Fitting an antibody to a bacterial zinc-finger domain

A surface that mixes charged side chains with exposed hydrophobic ones poses an awkward chemical problem. A binder gains by covering the greasy parts, but pays for any charge it strips of water without supplying a partner. The site here, formed mostly by cysteine-bearing loops and a helix, was such a surface. It belongs to a transcription factor zinc-finger domain-containing protein from Gammaproteobacteria, and the binder was an antibody Fv.

The target sequence: MQCPKCLSDMTVIDYQGIEIDRCSDCFGMFFDHLEKEDLKALEGADSIDIGDEFVGARFNEILDVPCPKCNVKMDHVLHKEPFEIKFESCPQCHGAYFDAGEFRDYMEEEIFDQFQDIVRHIE

The starting antibody: VH: QVQLQQWGAGLLKPSETLSLTCGVYGESVSSSHWSWVRQPPGKRLEWIGEIRPSGNTIYHPSLKSRVTISLDMSKNQFSLNLTSVTAADTAVYFCARLGPYLLLSFDPWGQGTLVTVSS VL: DIQMTQSPSFVSASVGDRVTITCRASQGGYRYFAWYQQKPGKAPKLVIYASNKLQSGVPSRFSGSGSGTEFTLTISSLQPEDFATYYCQHVGETISFGQGTKLEIK

Predicted complex (target, then binder):
């Protein structure tokens, strides 16, 4: 599986039974079925987002990229209020892609409920 | 194949504004991130800043109060303005493509423009 | 902010020699090193990106390696066209370059 942003290989990470693909170079992450997971049960999951936030911020500007699983163009999800939440979502498999630092930010206590609500309603 | 060509005035007096333009050939300026890098005589390369297709910019903190990088989509160009120049701004100025597929490395580069600020 | 230090600053070597140039970052955890070759009066040329990936059109005698805070460029058998100044580059909040290593013929 190739990273949709930098084309480097992605490595499979297993966190508490959840399979994540993480880019070996830019550290962006792809989740197959994030909408089906109980994110509240994923305590410490922000630690899987090990990438550099400044590198991730530069990749944020690269949009309309293919889903690493389905190879169809992903949609840019953007919600500005009350907290800005953005990521790429596959319209075919509903997978979610996050640039380095994004998932870690959205797991913060203040933002988490909004994040989970958005993920569950992308479908 | 992408090529960059740059132009602008090379001799300035103190307090004037440096203005350089980079033409992008073989790729749309909307397809990549674009940067200016300078090199004072005999010294290291010094990143000035970058602009993204969105128009968003990042500037080196030491220059951010004086620098503007802009896109011109209709001409397929990007530009550098550096205000209030001094002799310390004497350098060769390069434009360069900051490619995401090269993990934020610069390729290609413009040919360079020597800018001399008289003392 | 990340400070980049190259060593050595100067190398005198012969054609056929093996040369290693080191770049050290002031903080660890960053992967995005690139290496550039620059000849007098010319723009830099990308040699290595992503610390260890060879740019298209660059001879295979060039290689990059490293992790954490220390990264190296190696030329396994110098050729006449390899005599130049070499710069490392790192990406963080800003983009930083090393001070350069001048490689001259002995």
């Amino acid at each position: 599986m190739q990273c949709p942003k930098c084309l480097s290989d992605m490595t499979v990470i297993d966190y508490q039974g959840i399979e994540i693909d993480r880019c070996s170079d830019c550290f962006g992450m792809f989740f197959d079925h994030l909408e089906k997971e109980d994110l509240k049960a994923l305590e410490g999951a922000d630690s899987i987002d090990i990438g550099d936030e400044f590198v991730g911020a530069r990749f944020n500007e690269i949009l309309d990229v293919p889903c690493p699983k389905c190879n169809v163009k992903m949609d840019h999800v953007l919600h500005k209020e009350p907290f800005e939440i953005k990521f790429e979502s596959c319209p075919q498999c509903h997978g979610a892609y996050f640039d380095a630092g994004e998932f870690r930010d959205y797991m913060e206590e203040e933002i988490f409920d909004q994040f989970q609500d958005i993920v569950r309603h992308i479908e | 194949q992408v090529q960059l060509q740059q132009w602008g005035a090379g001799l300035l007096k103190p307090s004037e504004t440096l203005s350089l333009t980079c033409g992008v050939y073989g790729e749309s300026v909307s397809s990549s991130h674009w940067s200016w890098v300078r090199q004072p005589p005999g010294k290291r390369l010094e990143w000035i800043g970058e602009i993204r297709p969105s128009g968003n910019t990042i500037y080196h903190p030491s220059l951010k109060s004086r620098v503007t990088i802009s896109l011109d989509m209709s001409k397929n160009q990007f530009s550098l303005n550096l205000t209030s120049v001094t002799a310390a701004d004497t350098a060769v100025y390069f434009c360069a493509r900051l490619g995401p597929y090269l993990l934020l490395s610069f390729d290609p580069w413009g040919q360079g423009t020597l800018v001399t600020v008289s003392s | 902010d990340i400070q980049m230090t190259q060593s050595p600053s100067f190398v005198s070597a012969s054609v056929g020699d093996r040369v290693t140039i080191t770049c050290r970052a002031s903080q660890g955890g960053y992967r995005y090193f690139a290496w550039y070759q620059q000849k007098p009066g010319k723009a830099p040329k990308l040699v290595i990106y992503a610390s260890n990936k060879l740019q298209s059109g660059v001879p295979s005698r060039f290689s990059g390696s490293g992790s954490g805070t220390e990264f190296t460029l190696t030329i396994s058998s110098l050729q006449p066209e390899d005599f130049a100044t070499y710069y490392c580059q790192h990406v963080g909040e800003t983009i930083s370059f090393g001070q350069g290593t001048k490689l001259e013929i002995k």

Every structure and binding outcome below was predicted by computer, and none was measured. Residues are numbered sequentially along each chain, without an antibody numbering scheme. Each trial was made from, and compared with, the best design up to that point, which I call the working design.

Trial 1 changed heavy-chain glutamate 50 to glycine and light-chain tyrosine 32 to lysine. The glutamate had formed a salt bridge with target Arg58, while the tyrosine had hydrogen-bonded to the backbone of target Asp25 and Cys26 and rested against Val55. The pair weakened predicted binding. The variant could not be placed on the target reliably, so its contacts were unknown. Losing either the salt bridge or the aromatic ring could have been responsible.

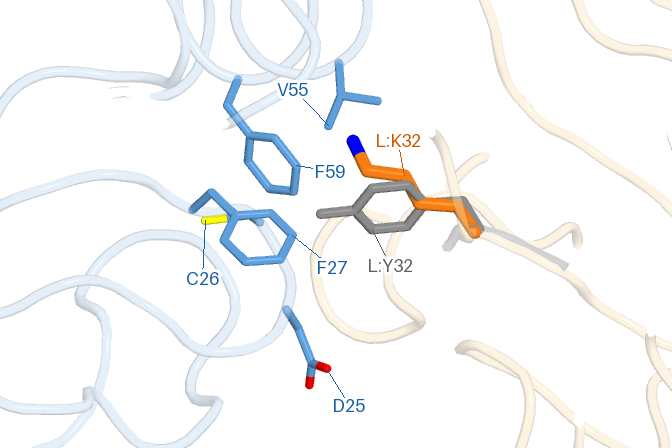
Light-chain tyrosine 32 to lysine, overlaid on the earlier pose, with the old side chain gray, the new one orange, and target Asp25, Cys26, Phe27, Val55 and Phe59 blue. In every panel, a dashed line is a polar contact in that particular model; the description keeps to bonds found in a majority of the models.

Trial 2 changed heavy-chain arginine 52 to tyrosine and light-chain lysine 53 to arginine. The old arginine had paired with target Glu61 but also pressed against the like-charged Arg58, and the lysine had paired with target Asp25. As a result of these replacements, computed affinity increased, and both entered the working design. Neither new residue held a steady contact at this stage, and heavy-chain Pro100 lost touch with target Phe59. Relief of repulsion between the arginines was a plausible reason, though neither replacement was tested alone.

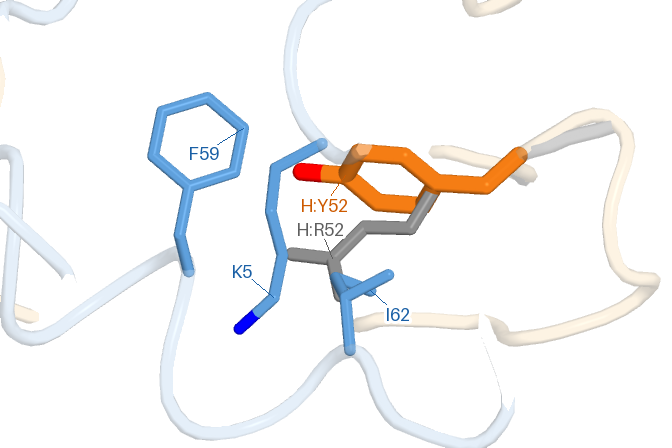
Heavy-chain arginine 52 to tyrosine, with the old binder overlaid on the new pose, near target Lys5, Phe59 and Ile62.

Trial 3 changed heavy-chain leucine 104 to glutamate in CDR-H3, where the leucine had lain against target Arg58 and Phe59. Upon this replacement, the complex was predicted to form far less readily, and the leucine stayed. No dependable binding arrangement emerged. Although an acid near an arginine can look attractive, this one probably removed hydrophobic packing and put a charge where it was costly to bury.

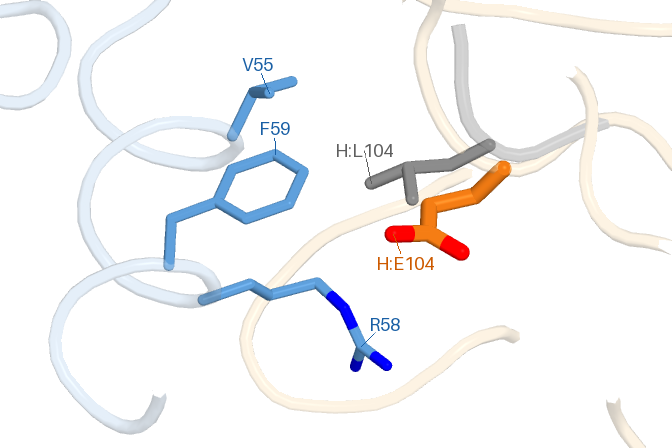
Heavy-chain leucine 104 to glutamate, overlaid on the earlier pose, with target Val55, Arg58 and Phe59.

Trial 4 changed heavy-chain histidine 33 to phenylalanine, at a CDR-H1 position that had made no consistent contact. The replacement strengthened modelled binding and was kept. The new ring packed against target Arg58, Glu61 and Ile62. Heavy-chain Pro100 regained target Phe59, heavy-chain Leu104 reached target Val55, and the backbone of light-chain Tyr30 hydrogen-bonded to target Asp52. A nonpolar ring likely suited the isoleucine and the carbon stems of the charged residues better than the smaller, polar histidine had.

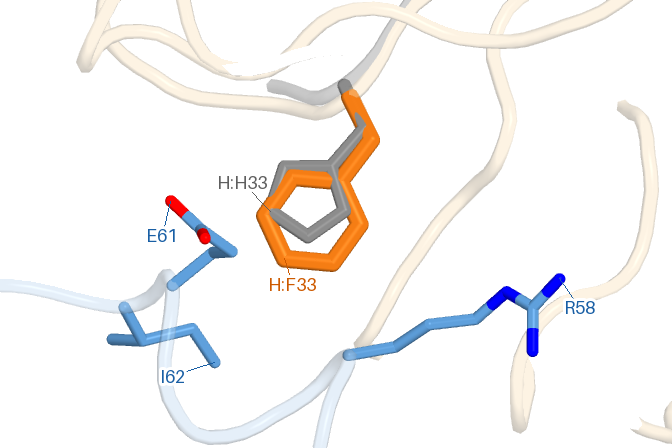
Heavy-chain histidine 33 to phenylalanine, with the old binder overlaid on the new pose, beside target Arg58, Glu61 and Ile62.

Trial 5 changed heavy-chain asparagine 56 to aspartate. The asparagine had touched target Glu61 and hydrogen-bonded to it. Predicted affinity held about level, and the working design stayed as it was. The aspartate still touched Glu61, but exchanged the hydrogen bond for a close approach of like charges. The contacts did not explain why that cost so little.

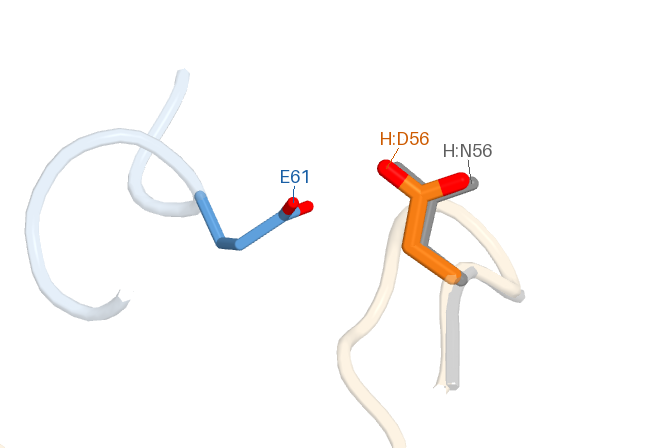
Heavy-chain asparagine 56 to aspartate, with target Glu61.

Trial 6 changed light-chain glycine 92 to serine in CDR-L3. The glycine had hydrogen-bonded through its backbone to target Arg58. With serine there, the complex was expected to form more readily, and the replacement was carried forward. Serine preserved that bond and added one to target Asp52, probably the source of the gain, since glycine has no hydroxyl to offer. Heavy-chain Ile58 also met target Arg58, and heavy-chain Leu103 met target Cys26 and Phe59, while light-chain Tyr30 and Tyr32 gave up some contacts.

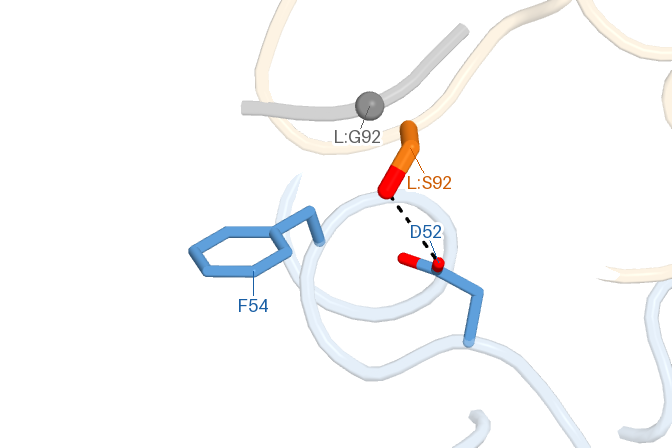
Light-chain glycine 92 to serine, with target Asp52 and Phe54.

Trial 7 changed heavy-chain tyrosine 101 to arginine and light-chain serine 92 to phenylalanine. The tyrosine had covered target Lys5, Cys6 and Leu7, and the serine had bonded to target Asp52 and Arg58. Together they weakened predicted binding and were dropped. The arginine reached only Leu7, the phenylalanine retained only the backbone bond to Arg58, and light-chain Arg31 lost its salt bridge with target Asp25. Both positions surrendered interactions, so either may have contributed.

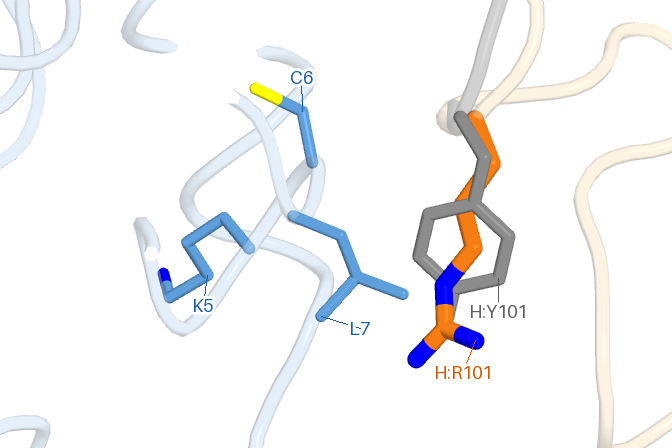
Heavy-chain tyrosine 101 to arginine, with target Lys5, Cys6 and Leu7.

Trial 8 changed light-chain asparagine 52 to serine, at a CDR-L2 position with no lasting target contact. Computed affinity was essentially the same afterward, and the asparagine was retained. Serine made no steady contact either, so the position presumably lay outside the interface.

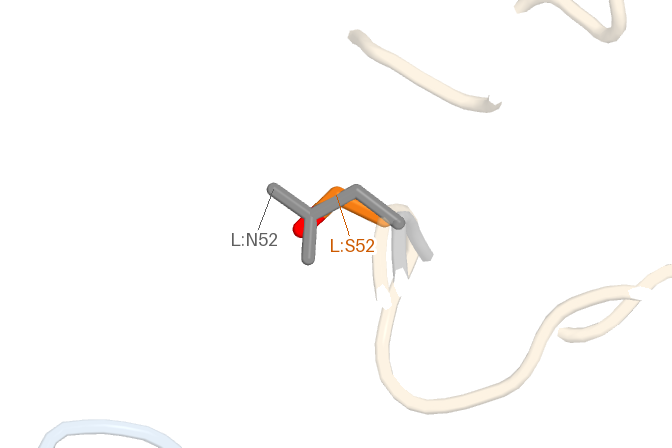
Light-chain asparagine 52 to serine, with no target residue near enough to draw.

Trial 9 combined heavy-chain asparagine 56 to aspartate with heavy-chain tyrosine 101 to arginine. The old residues had engaged target Glu61 and the target's Lys5 to Leu7 stretch, respectively. Upon these replacements, the modelled complex formed far less readily, and neither was kept. The aspartate only grazed Glu61, the arginine only grazed Leu7, and heavy-chain Phe33 came away from target Arg58. Aspartate alone had been tolerated in an earlier working design, which cast suspicion on the arginine, though the effects may have compounded.

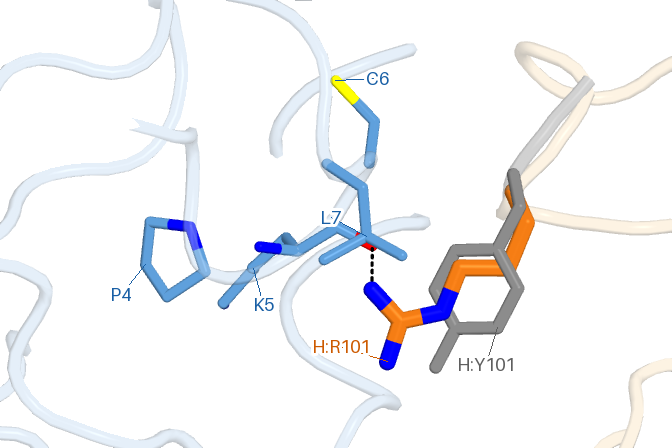
Heavy-chain tyrosine 101 to arginine, with target Pro4, Lys5, Cys6 and Leu7.

Trial 10 changed heavy-chain proline 53 to arginine in CDR-H2, where the proline had no regular contact with the target. This left predicted binding about unchanged and was not adopted. Even the long arginine found no steady partner, suggesting that the side chain faced away from the site.

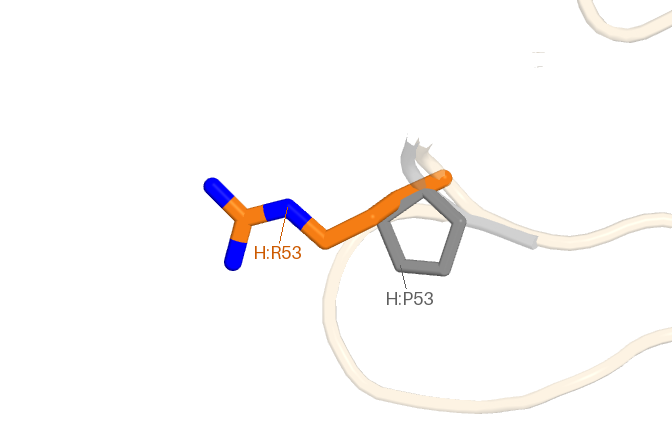
Heavy-chain proline 53 to arginine, with no target residue within drawing range.

Trial 11 changed light-chain tyrosine 30 to valine in CDR-L1. The tyrosine had leaned on target Phe27. As a result of the replacement, expected affinity decreased, so the tyrosine remained. Valine made no stable contact, and neighboring light-chain Tyr32 left target Phe27 and Asp52 to bond with the backbone of Asp25 and Cys26. Valine was probably too short to reach Phe27, and the loss seemed to rearrange nearby contacts too.

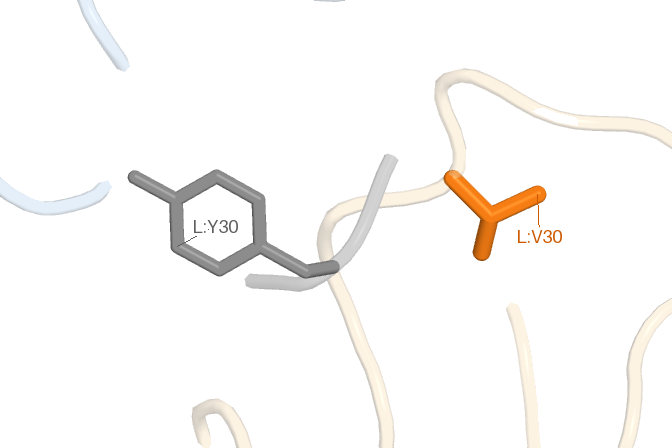
Light-chain tyrosine 30 to valine, with the old binder overlaid on the new pose and no target residue close enough to draw.

Trial 12 changed light-chain glutamate 93 to phenylalanine. The glutamate had rested on target Phe54 and bonded through its backbone to target Arg58. After this replacement, the complex was predicted to form less readily, and the glutamate was kept. Phenylalanine made the same contacts, so they did not account for the decline.

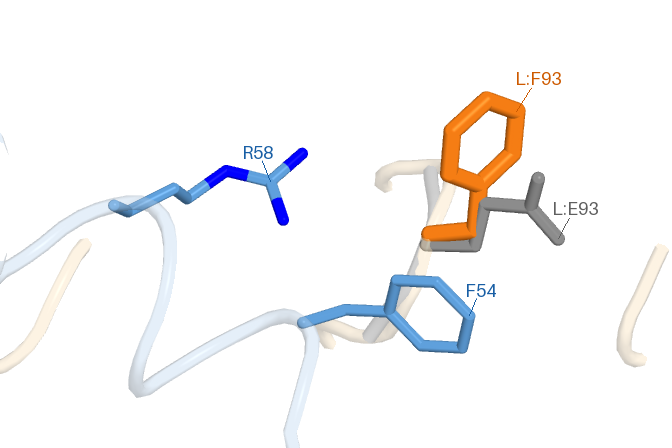
Light-chain glutamate 93 to phenylalanine, with target Phe54 and Arg58.

Trial 13 changed light-chain tyrosine 32 to methionine. In the working design, this tyrosine had packed against target Phe27, Asp52 and Val55 and bonded to the Asp52 backbone. The replacement left modelled binding much as it was and was not carried forward. Methionine settled against target Cys26, Val55 and Phe59, the very residues with which heavy-chain Leu103 and Leu104 lost contacts. Meanwhile, Leu103 reached target Cys6, and light-chain Arg53 hydrogen-bonded to target Ser8. The flexible hydrophobic side chain apparently traded one packing arrangement for a comparable one.

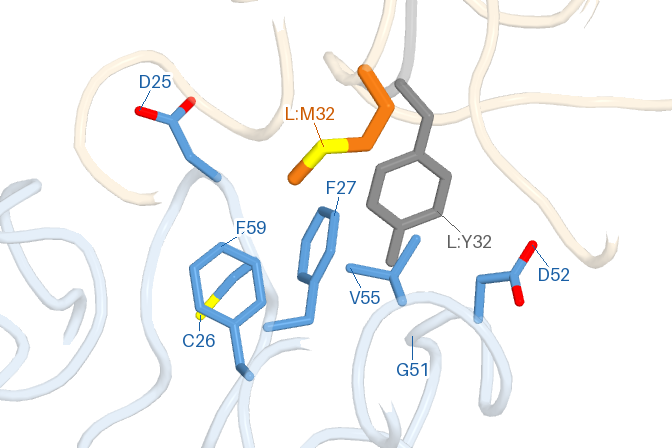
Light-chain tyrosine 32 to methionine, among target residues including Cys26, Phe27, Asp52, Val55 and Phe59.

Trial 14 changed heavy-chain tyrosine 101 to arginine and light-chain glycine 29 to isoleucine. The tyrosine had lain across target Lys5, Cys6 and Leu7, whereas the glycine had no steady contact. Computed affinity decreased sharply as a result, and both were discarded. The arginine merely brushed target Leu7, Ser8 and Asp25, and the isoleucine found no partner. Heavy-chain Phe33 and Glu50 also lost their packing against target Arg58. Every variant carrying Arg101 had fared worse, which suggested that the ring mattered, but the arginine was never tried alone, and replacing a glycine could itself have strained CDR-L1.

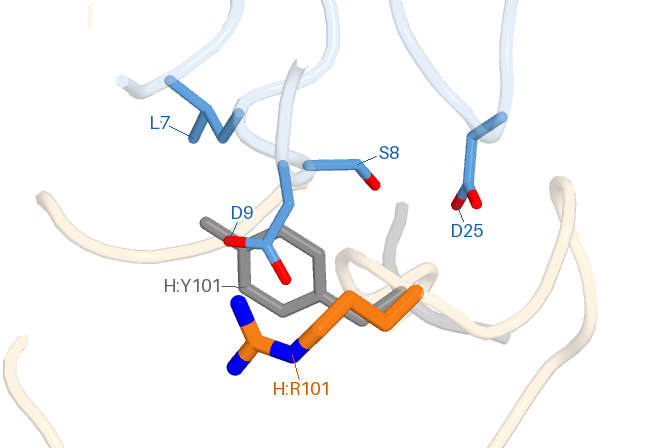
Heavy-chain tyrosine 101 to arginine, with the old binder overlaid on the new pose, near target Leu7, Ser8, Asp9 and Asp25.

Trial 15 changed heavy-chain proline 100 to phenylalanine. The proline had sat against target Phe59 and Ile62. Upon this replacement, the complex was expected to form less readily, and the proline stayed. Phenylalanine touched the same residues, while heavy-chain Ile58 lost target Arg58. The larger ring may have shifted the fit, or CDR-H3 may have benefited from proline's rigidity.

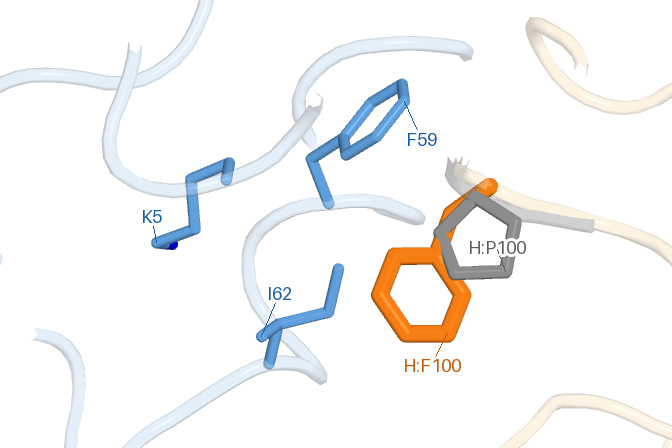
Heavy-chain proline 100 to phenylalanine, with target Lys5, Phe59 and Ile62.

Trial 16 changed heavy-chain proline 53 to arginine and light-chain threonine 94 to valine. The proline had no persistent contact, and the threonine had only skimmed target Arg58. The pair left predicted binding roughly unchanged, and the working design stood. The arginine again lacked a partner, and valine skimmed Arg58 as the similarly shaped threonine had, so both were probably too peripheral to matter much.

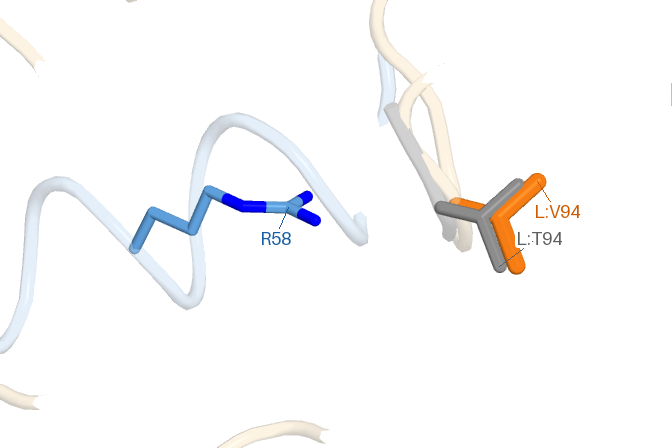
Light-chain threonine 94 to valine, with target Arg58.

Trial 17 changed heavy-chain isoleucine 58 to alanine and light-chain isoleucine 95 to glutamine. The former had packed against target Arg58, and the latter had scarcely reached it. Modelled affinity decreased as a result, and neither replacement was kept. Alanine lost the contact and glutamine remained marginal, although heavy-chain Tyr52 now touched Arg58. Light-chain Tyr32 also lost target Asp52, and light-chain Val91 lost target Val55. Thinner hydrophobic cover around the arginine was a likely cause, but the replacements could not be separated.

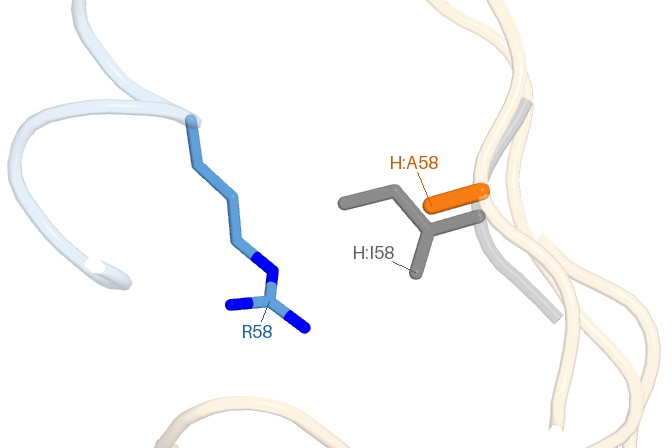
Heavy-chain isoleucine 58 to alanine, with target Arg58.

The best design overall was the one from trial 6: VH: QVQLQQWGAGLLKPSETLSLTCGVYGESVSSSFWSWVRQPPGKRLEWIGEIYPSGNTIYHPSLKSRVTISLDMSKNQFSLNLTSVTAADTAVYFCARLGPYLLLSFDPWGQGTLVTVSS VL: DIQMTQSPSFVSASVGDRVTITCRASQGGYRYFAWYQQKPGKAPKLVIYASNRLQSGVPSRFSGSGSGTEFTLTISSLQPEDFATYYCQHVSETISFGQGTKLEIK

It carried heavy-chain histidine 33 to phenylalanine and arginine 52 to tyrosine, along with light-chain lysine 53 to arginine and glycine 92 to serine. Its predicted binding was far better than that of the start, and its interface was modelled with confidence. In that structure, heavy-chain Tyr52 rested on target Glu61 and light-chain Arg53 formed a salt bridge with target Asp25, although neither contact had been steady when those residues were introduced.

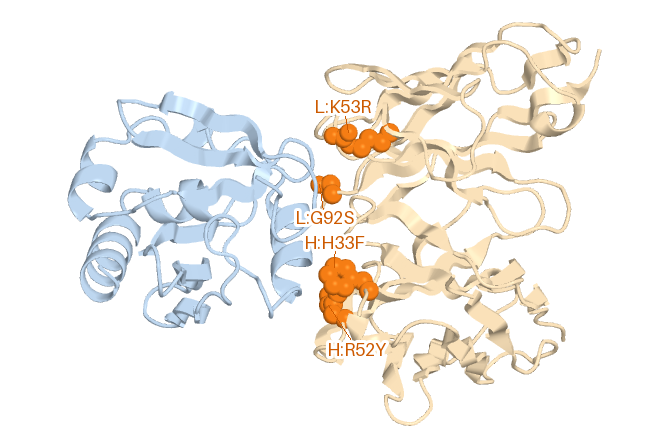
The whole final complex, with the target pale blue, the antibody pale orange, and side chains that differ from the start as orange spheres.

Taken together, the predictions favored surrounding target Arg58 with both nonpolar cover and polar partners. Heavy-chain Phe33, Ile58 and Leu104 supplied the cover, heavy-chain Glu50 the opposite charge, and light-chain Ser92 and Glu93 the backbone hydrogen bonds. Along the helix and just beyond it, compact heavy-chain Pro100 met target Phe59 and Ile62, while heavy-chain Ser54 and Asn56 bonded to target Glu61. Elsewhere they favored a small hydroxyl side chain at light-chain 92 for target Asp52, an aromatic ring at light-chain 30 for target Phe27, and probably another at heavy-chain 101 for target Lys5 to Leu7. Light-chain 32 accepted tyrosine or methionine, and light-chain Arg31 and Arg53 balanced target Asp25.

The predictions argued against an acid at heavy-chain 104, a short side chain at light-chain 30, and phenylalanine at heavy-chain 100 or light-chain 93. On the less certain evidence of paired replacements, they also discouraged arginine at heavy-chain 52 or 101, lysine at light-chain 32, phenylalanine at light-chain 92, and trimming heavy-chain 50 or 58 away from the target's arginine.